Target, the C-terminal helix-turn-helix domain of a PucR family protein from Actinomycetes: MALVRHREGGIAGLVAPAEADAHARELLGPLGGSAPLTETLRTWLSLHGSWDRTAAALSVHRNTVRQRITRCATLLDADLDDPDVRMELWFALGRTDPPG
Starting binder, a nanobody: QVQLVESGGGLVQAGDSLTLSCAASGRTSSIKKMGWFRQHPGKEREFVASIIVRGGSTYYADSVKGRFTISRDDVKNMVYLQMNSLKPEDTAVYYCAATAVSIDSNDPGDFGYWGQGTQVTVSS

The two are predicted to dock like this:
């Protein structure tokens, strides 16, 4: 197929799966496989950085969300307000989702 | 990858002034807010003052308003705390802190980078 269909041909369709998986593992490595940090970061990004909506979605206090996101930013040495950083992290987080 | 080093602490008398300095080094371009916290013996760290890097907005704890002033030198990556009219109850270890996340609140957990602290002792 010379052209990528717009639903199938998103950025994910332009990247070799093994290379994308390896990149995601390297990018997210500093989180040390922490389920609380990873889950909180994914949820916070999906909710456009909303502290209250993220706290509600995770059933934790907003202080817990703030502490976890601050720890993620520190461990990743990342500016979580940068849309390029958010895009990179979102793509990487999609590759680490466990079955079920 | 951000290091914070405080300086300027010491022993002073009530009514004196003192300036604390905090030098930030490393990957400082991601810092969104810097601040000062203090810890009295046997107590938790409490907020003193903060400054938002973009725009320079400042915030103060009620106990220091009108006496303390926080300022920042963008070029040198320095933050200062000018402390005037010092009281014995200002005696504490003062910590410089920074966060790379845009957060409105000033709780210790909102800051990811911390200095080692500098002692300020105010005698009567």
């Amino acid at each position: 197929m010379a052209l990528v269909r717009h639903r199938e041909g998103g950025i994910a369709g332009l990247v070799a799966p093994a290379e994308a998986d390896a990149h995601a593992r390297e990018l997210l490595g500093p989180l040390g496989g922490s389920a609380p940090l990873t889950e909180t970061l994914r949820t916070w990004l999906s909710l456009h950085g909303s502290w209250d909506r993220t706290a509600a979605a995770l059933s934790v206090h907003r202080n817990t969300v703030r502490q976890r996101i601050t720890r993620c930013a520190t461990l990743l040495d990342a500016d979580l307000d940068d849309p390029d950083v958010r895009m990179e992290l979102w793509f990487a987080l999609g590759r680490t989702d466990p079955p079920g | 990858q951000v290091q914070l080093v405080e300086s300027g602490g010491g022993l002073v008398q009530a009514g004196d002034s003192l300036t604390l300095s905090c030098a930030a080094s490393g990957r400082t371009s991601s810092i969104k807010k810097m601040g000062w916290f203090r810890q009295h013996p046997g107590k938790e760290r409490e907020f003193v003052a903060s400054i938002i890097v973009r725009g320079g907005s400042t915030y103060y704890a009620d106990s220091v308003k009108g006496r303390f002033t926080i300022s920042r030198d963008d070029v040198k990556n320095m933050v200062y705390l000018q402390m005037n009219s010092l009281k014995p109850e200002d005696t504490a270890v003062y910590y410089c802190a920074a966060t790379a996340v845009s957060i409105d609140s000033n709780d210790p957990g909102d800051f990811g980078y911390w200095g080692q602290g500098t002692q300020v002792t105010v005698s009567s």

Residues in both chains are numbered sequentially along the sequences shown, so the nanobody numbers do not follow an antibody scheme.

The site on the target has two characters. One is a helical surface, with W51, I69, A73 and T74 offering mostly nonpolar or small contacts and R62 and R66 adding positive charge. The other is an acidic loop carrying D77, D79 and D81, with the small A78 among them.

The starting nanobody meets both. In CDR1, its R27 and K32 pair with the loop's acids. In CDR3, V101 and I103 pack on W51, S102 hydrogen-bonds to D81, S105, D107 and D110 engage R66, and Y113 packs on T74.

Every structure and every outcome below was computed from modelled interfaces; nothing was measured at the bench. Each mutant is compared with the parent, meaning the best design so far.

Mutant 1: K32E and F111M

In the parent, the binder's K32 forms a salt bridge with target D79 and packs on D81. F111, in CDR3, only brushes T70. Does swapping in K32→E and F111→M cost us anything in binding to the target?

Prediction: Yes, binding is lost, and by a large margin. The model no longer settles on a trustworthy complex, so there are no new contacts to read. A likely contributor is E32, which would put negative charge beside the target's acids, but F111→M changed too and can't be cleared. The parent stays.

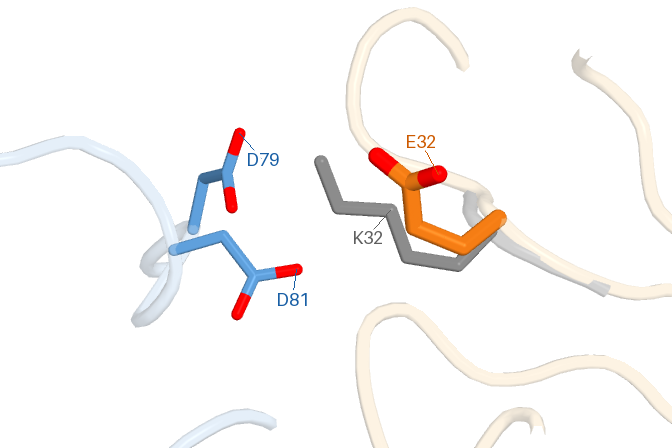
Close-up of K32→E laid onto the earlier design's pose, near target D79 and D81, with the old side chain gray, the new one orange and the target's residues blue. Dashes in these pictures mark polar contacts in a single prediction; the discussion ignores those that don't recur across predictions.

Mutant 2: R27I and Y113F

R27 of the binder packs on target D77 and forms a salt bridge with it. Y113 packs on T74. Are R27→I and Y113→F together expected to be affinity-enhancing or affinity-reducing?

Prediction: Expected to be strongly reducing. Again no reliable pose emerges. Isoleucine can't replace arginine's positive charge next to D77, which may be much of the problem, though the pair doesn't separate that from the loss of tyrosine's hydroxyl. The parent is unchanged.

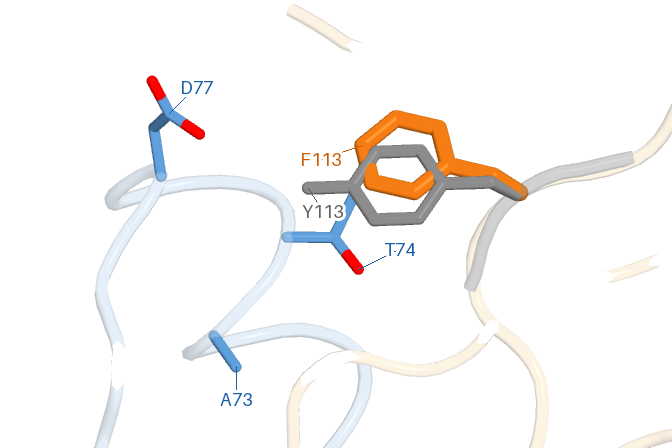
Close-up of Y113→F laid onto the earlier design's pose, near target A73, T74 and D77.

Mutant 3: T99V and S102E

T99 makes slight contact with target T70, while S102 hydrogen-bonds to D81. Assuming the T99→V, S102→E variant were built, would it beat the parent at binding the target?

Prediction: Probably not; it would fall far short. The modelled interface can't be relied on. Glutamate at 102 would sit near an aspartate of the same charge, a plausible reason for the drop, but T99→V may also contribute. The parent remains in place.

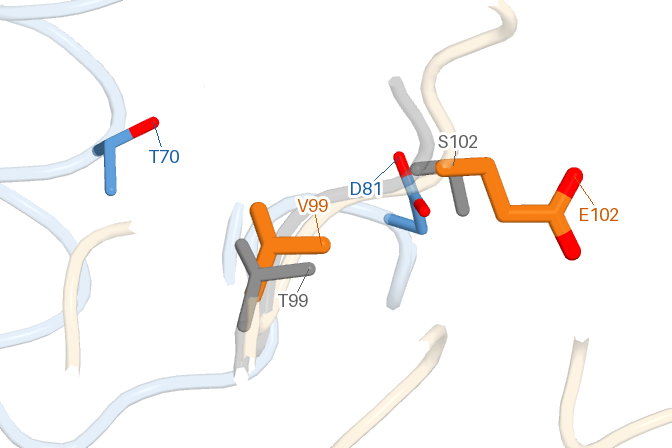
Close-up of S102→E and T99→V, near target T70 and D81.

Mutant 4: S30L and T99L

S30, in CDR1, grazes target D79, and T99 lightly touches T70. Should I expect S30→L with T99→L to boost binding?

Prediction: Yes, a boost is likely. L30 now packs on D77, A78 and D79, while L99 has no lasting contact with the target. R27 also gains a hydrogen bond to the backbone of D77, though K32 no longer packs on D81 and S105 loses its hydrogen bond to R66. The new packing by L30 is the likeliest source of the gain, but the two mutations came together. This mutant becomes the parent.

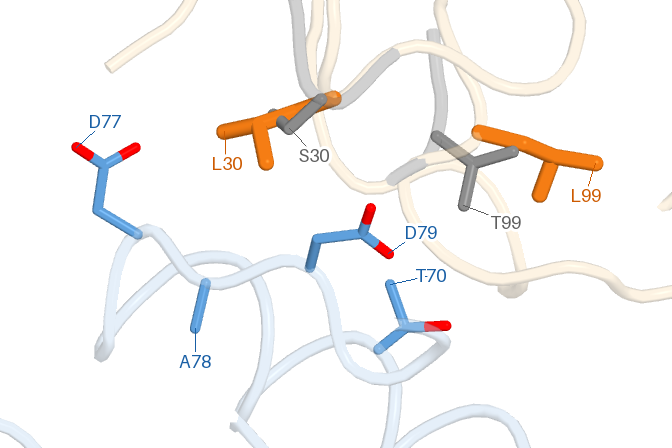
Close-up of S30→L and T99→L, near target T70, D77, A78 and D79.

Mutant 5: L30S and S102Y

L30 packs on target D77, A78 and D79; S102 hydrogen-bonds to D81. Does combining L30→S with S102→Y cost us anything in binding?

Prediction: Yes, the loss is large, with no dependable pose. Returning to serine gives up leucine's nonpolar bulk, and tyrosine is far larger than the serine it replaces at 102. Either could be responsible. The parent holds its place.

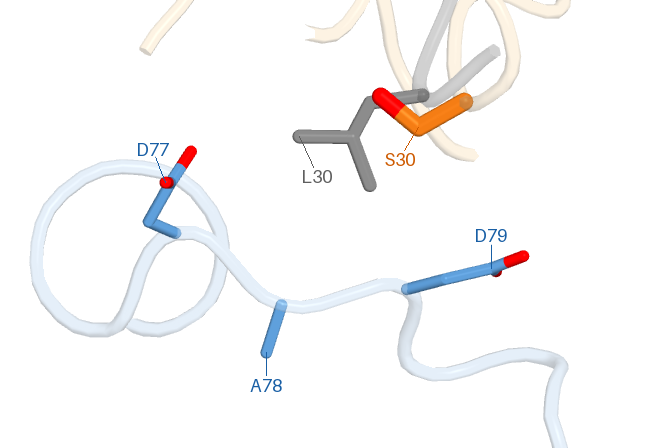
Close-up of L30→S laid onto the earlier design's pose, near target D77, A78 and D79.

Mutant 6: L99T and S102R

L99 has no steady partner on the target, and S102 still hydrogen-bonds to D81. Is the L99→T, S102→R pair expected to be affinity-enhancing or affinity-reducing?

Prediction: Expected to be enhancing. R102 forms a salt bridge with D81, T99 lightly meets T70 again, and S105 regains its hydrogen bond to R66. K32 gives up a salt bridge with D81 but keeps the one with D79. Positive charge at 102 suits the acidic loop, so R102 probably helps, though L99→T may share the credit. This mutant is the new parent.

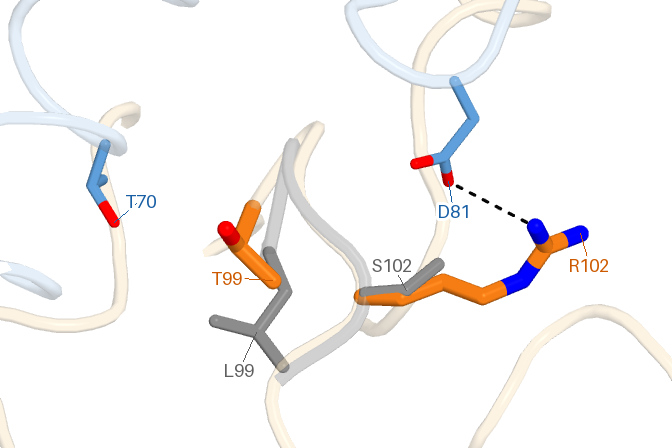
Close-up of S102→R and L99→T, near target T70 and D81.

Mutant 7: G109T

G109, in CDR3, has minor contact with target R66, Q67 and T70. Assuming the G109→T variant were built, would it beat the parent?

Prediction: Probably not; it would fall short. T109 does pack on Q67, but the binder's I103 stops packing on R66. The added side chain may disturb its neighbors more than it helps. The parent keeps its glycine.

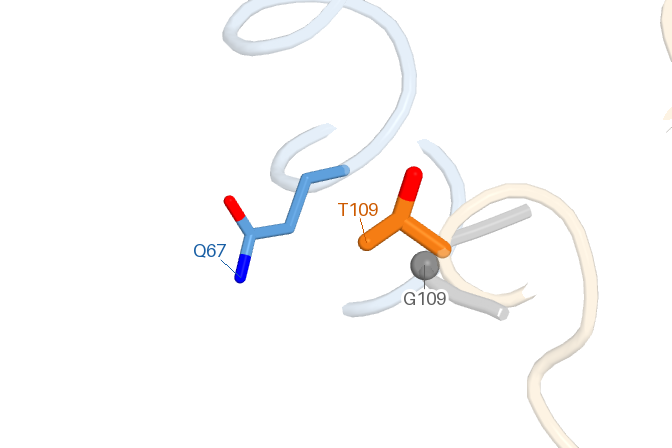
Close-up of G109→T, near target Q67.

Mutant 8: L30N

L30 packs on target D77, A78 and D79. Should I expect L30→N to boost binding?

Prediction: No, expect a decline. N30 reaches the same three residues but only skims them. With no other mutation present, this points to position 30 itself: polar asparagine probably packs less well there than nonpolar leucine. L30 stays in the parent.

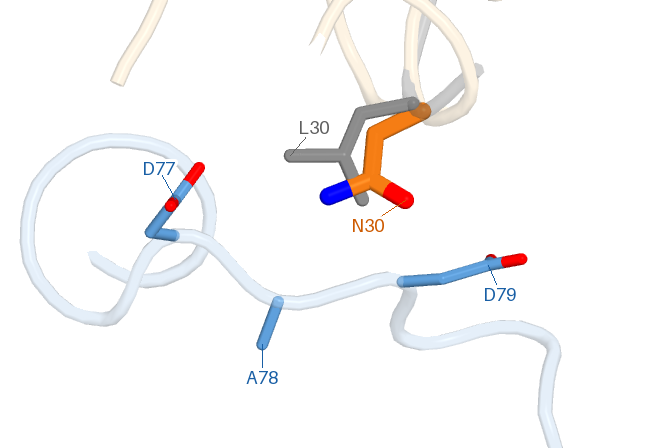
Close-up of L30→N, near target D77, A78 and D79.

Mutant 9: K32I and G109P

K32 holds a salt bridge with target D79, while G109 lies lightly against R66, Q67 and T70. Do K32→I and G109→P cost us anything in binding?

Prediction: Yes, a great deal, and the complex can't be modelled with confidence. Isoleucine removes the charge that pairs with D79, and proline is much more rigid than glycine. The two effects can't be untangled here. The parent carries on.

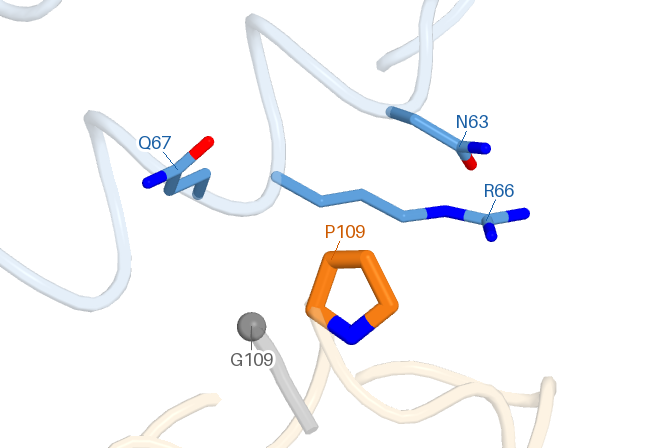
Close-up of G109→P, near target N63, R66 and Q67.

Mutant 10: I103S

I103 packs on target W51 and R66. Is I103→S expected to be affinity-enhancing or affinity-reducing?

Prediction: Expected to be reducing. S103 loses W51 and has just a faint contact with R66. R102 newly packs on D81, but that doesn't make up the difference. Serine is probably too small and polar to replace isoleucine against tryptophan. The parent keeps I103.

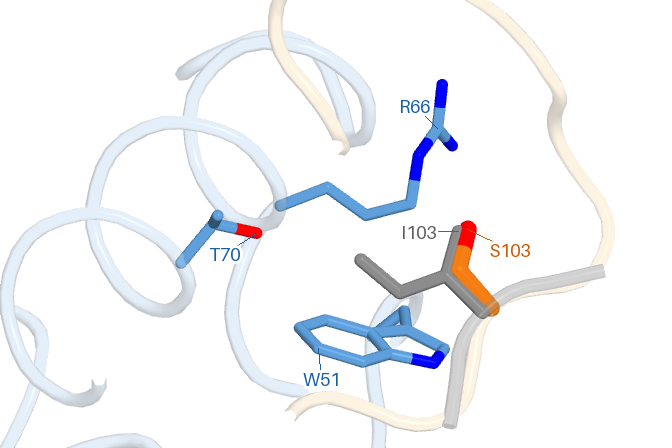
Close-up of I103→S, near target W51, R66 and T70.

Mutant 11: R102E

R102 forms a salt bridge with target D81. Assuming the R102→E variant were built, would it beat the parent?

Prediction: Probably not; it would fall far short, without a credible pose. This single mutation reverses the charge facing D81, so repulsion between like charges is the natural suspect. R102 remains in the parent.

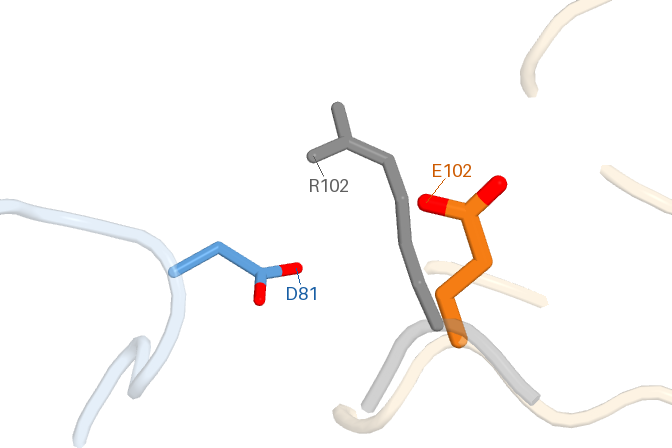
Close-up of R102→E, near target D81.

Mutant 12: G112D

G112, near the end of CDR3, makes only fleeting contact with target T70 and T74. Should I expect G112→D to boost binding?

Prediction: No, expect a steep decline, with the binding pose left uncertain. Aspartate brings both bulk and charge to a spot where glycine has no side chain, and there may be no room for it. The parent is still the one to beat.

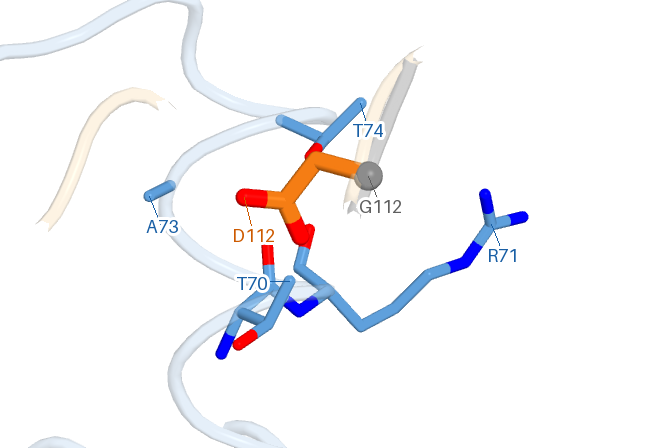
Close-up of G112→D laid onto the earlier design's pose, near target T70, R71, A73 and T74.

Mutant 13: T99Q and D107E

T99 has a slight contact with target T70, and D107 forms a salt bridge with R66. Does the T99→Q, D107→E pair cost us anything?

Prediction: No cost; binding holds at about the same level. That is surprising from the contacts, since E107 merely grazes R66, Q99 finds no stable partner, and R102 trades its salt bridge with D81 for a backbone hydrogen bond to it. These changes don't explain the tie. With no gain, the mutant isn't adopted.

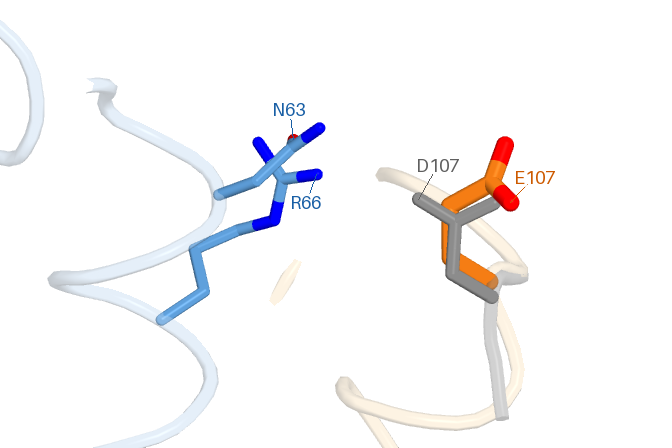
Close-up of D107→E, near target N63 and R66.

Mutant 14: L30F and D110S

L30 packs on target D77, A78 and D79, and D110 packs on R66 and forms a salt bridge with it. Is L30→F with D110→S expected to be affinity-enhancing or affinity-reducing?

Prediction: Expected to be reducing. F30 packs on A78 and D79 but not D77, and S110 has only weak contact with R66 and T70. D107 also swaps its salt bridge with R66 for a hydrogen bond to N63. S105 packs on R66 instead of hydrogen-bonding to it, and K32 packs on D81. Less negative charge facing R66 is a likely factor, but F30 may matter too. The parent stands.

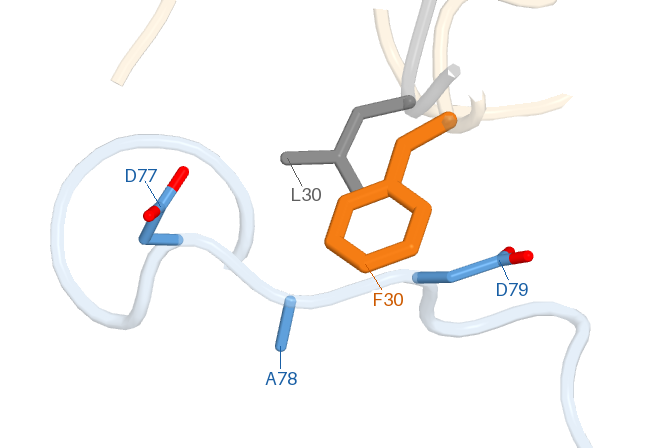
Close-up of L30→F, near target D77, A78 and D79.

Mutant 15: A100S

A100, in CDR3, has no steady contact with the target. Assuming the A100→S variant were built, would it beat the parent?

Prediction: Most likely, yes. S100 makes slight contact with target A73 and A78. Those touches are too small to account for the gain with any confidence, but the mutation acts alone, so the credit is its own. This mutant becomes the parent.

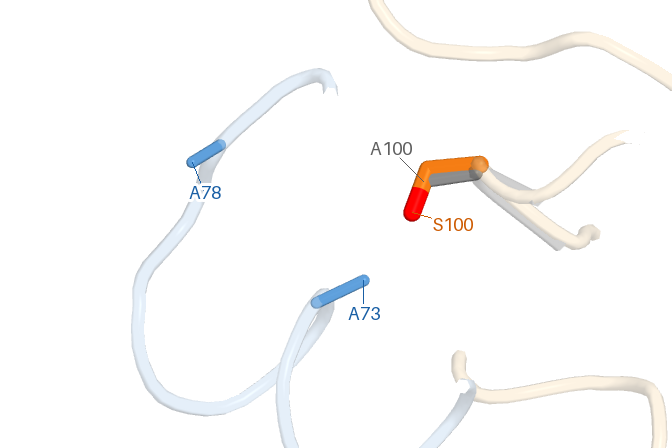
Close-up of A100→S, near target A73 and A78.

Mutant 16: S105E

S105 hydrogen-bonds to target R66. Should I expect S105→E to boost binding?

Prediction: Yes, a boost is likely. E105 forms salt bridges with both R62 and R66 and packs on R66. Y113 gains a hydrogen bond to D77, while D110 no longer packs on R66. A negative side chain probably suits this pair of arginines better than a neutral one. S105→E is carried forward in the new parent.

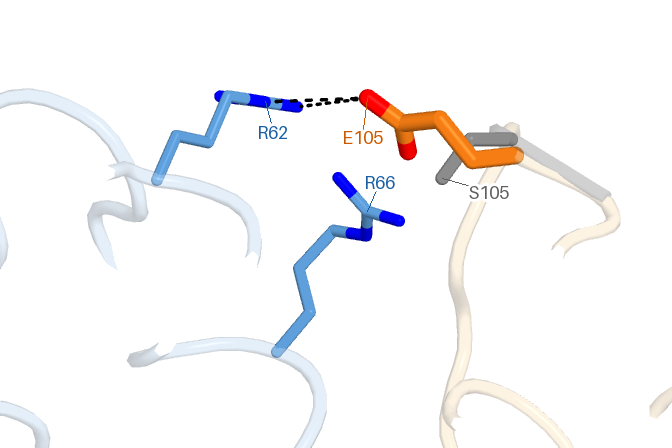
Close-up of S105→E, near target R62 and R66.

Mutant 17: D107S and Y113F

D107 forms a salt bridge with target R66. Y113 packs on T74 and hydrogen-bonds to D77. Do D107→S and Y113→F cost us anything in binding?

Prediction: Yes, some binding is lost. S107 barely reaches R66, and F113 still packs on T74 but loses the hydrogen bond to D77. Serine lacks aspartate's charge and phenylalanine lacks tyrosine's hydroxyl; either loss, or both, could explain the result. The parent is retained.

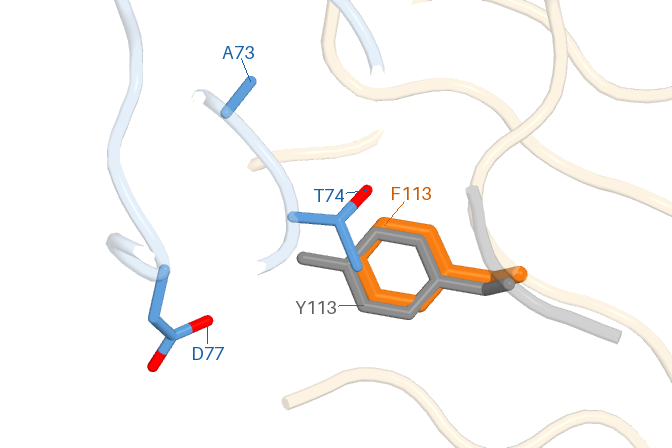
Close-up of Y113→F, near target A73, T74 and D77.

Mutant 18: R102Y and D110R

R102 forms a salt bridge with target D81, and D110 forms one with R66. Is R102→Y with D110→R expected to be affinity-enhancing or affinity-reducing?

Prediction: Expected to be severely reducing, and the model offers no firm pose. Tyrosine gives up the positive charge near D81, while R110 would set positive charge against R66. Both changes look unfavorable, and their shares can't be divided. The parent survives.

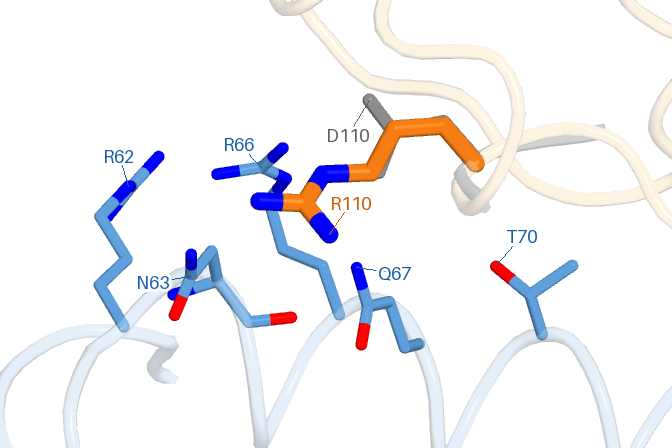
Close-up of D110→R laid onto the earlier design's pose, near target R62, N63, R66, Q67 and T70.

Mutant 19: Y113G

Y113 packs on target T74 and hydrogen-bonds to D77. Assuming the Y113→G variant were built, would it beat the parent?

Prediction: Probably not; it would fall short. G113 has no lasting contact with the target. Without a side chain, glycine can supply neither the aromatic packing nor the hydrogen bond, which probably explains the loss. Y113 stays.

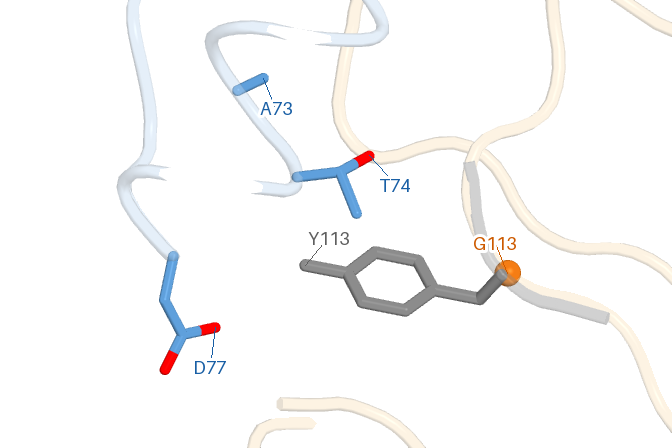
Close-up of Y113→G, near target A73, T74 and D77.

The final design

The best design overall is the S105→E mutant. It differs from the start by S30→L, A100→S, S102→R and S105→E, and is predicted to bind far better, through a confidently modelled interface.

Final binder: QVQLVESGGGLVQAGDSLTLSCAASGRTSLIKKMGWFRQHPGKEREFVASIIVRGGSTYYADSVKGRFTISRDDVKNMVYLQMNSLKPEDTAVYYCAATSVRIDENDPGDFGYWGQGTQVTVSS

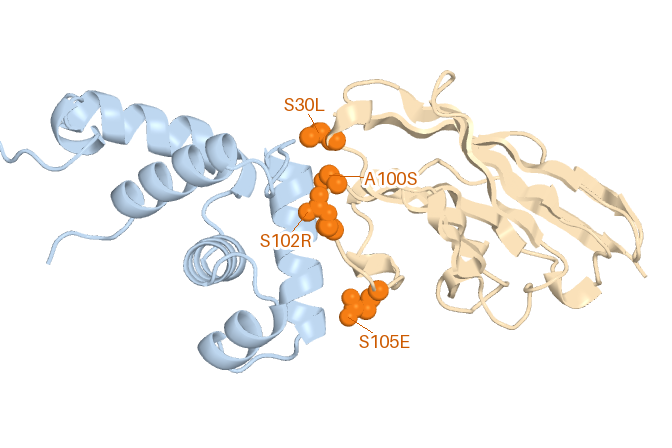
The whole final complex, with the target in pale blue, the binder in pale orange and the side chains that differ from the start as orange spheres.

What this target wants from a binder

The predictions favor matching charge to each half of the site. Toward the acidic loop, that means positive side chains: R27 at D77, K32 at D79 and R102 at D81. The case is clearest at 102, where glutamate alone is ruinous; the losses at 27 and 32 came with second mutations.

Toward target R62 and R66, they favor negative side chains. E105 improves on serine by itself. D110 and D107 also pair with R66, but their evidence comes from double mutants, and D107→E, made alongside T99→Q, costs nothing.

Between the charges, nonpolar and aromatic groups matter. Leucine at 30 beats asparagine against D77, A78 and D79, isoleucine at 103 beats serine against W51, and Y113 is worth keeping for T74 and D77. Serine at 100 is a helpful small change whose reason is unclear, and position 99 shows no clear preference.

What to avoid is negative charge facing the acidic loop, positive charge facing the arginines, and added bulk at G109 or G112, where the single mutations tried were predicted to weaken binding.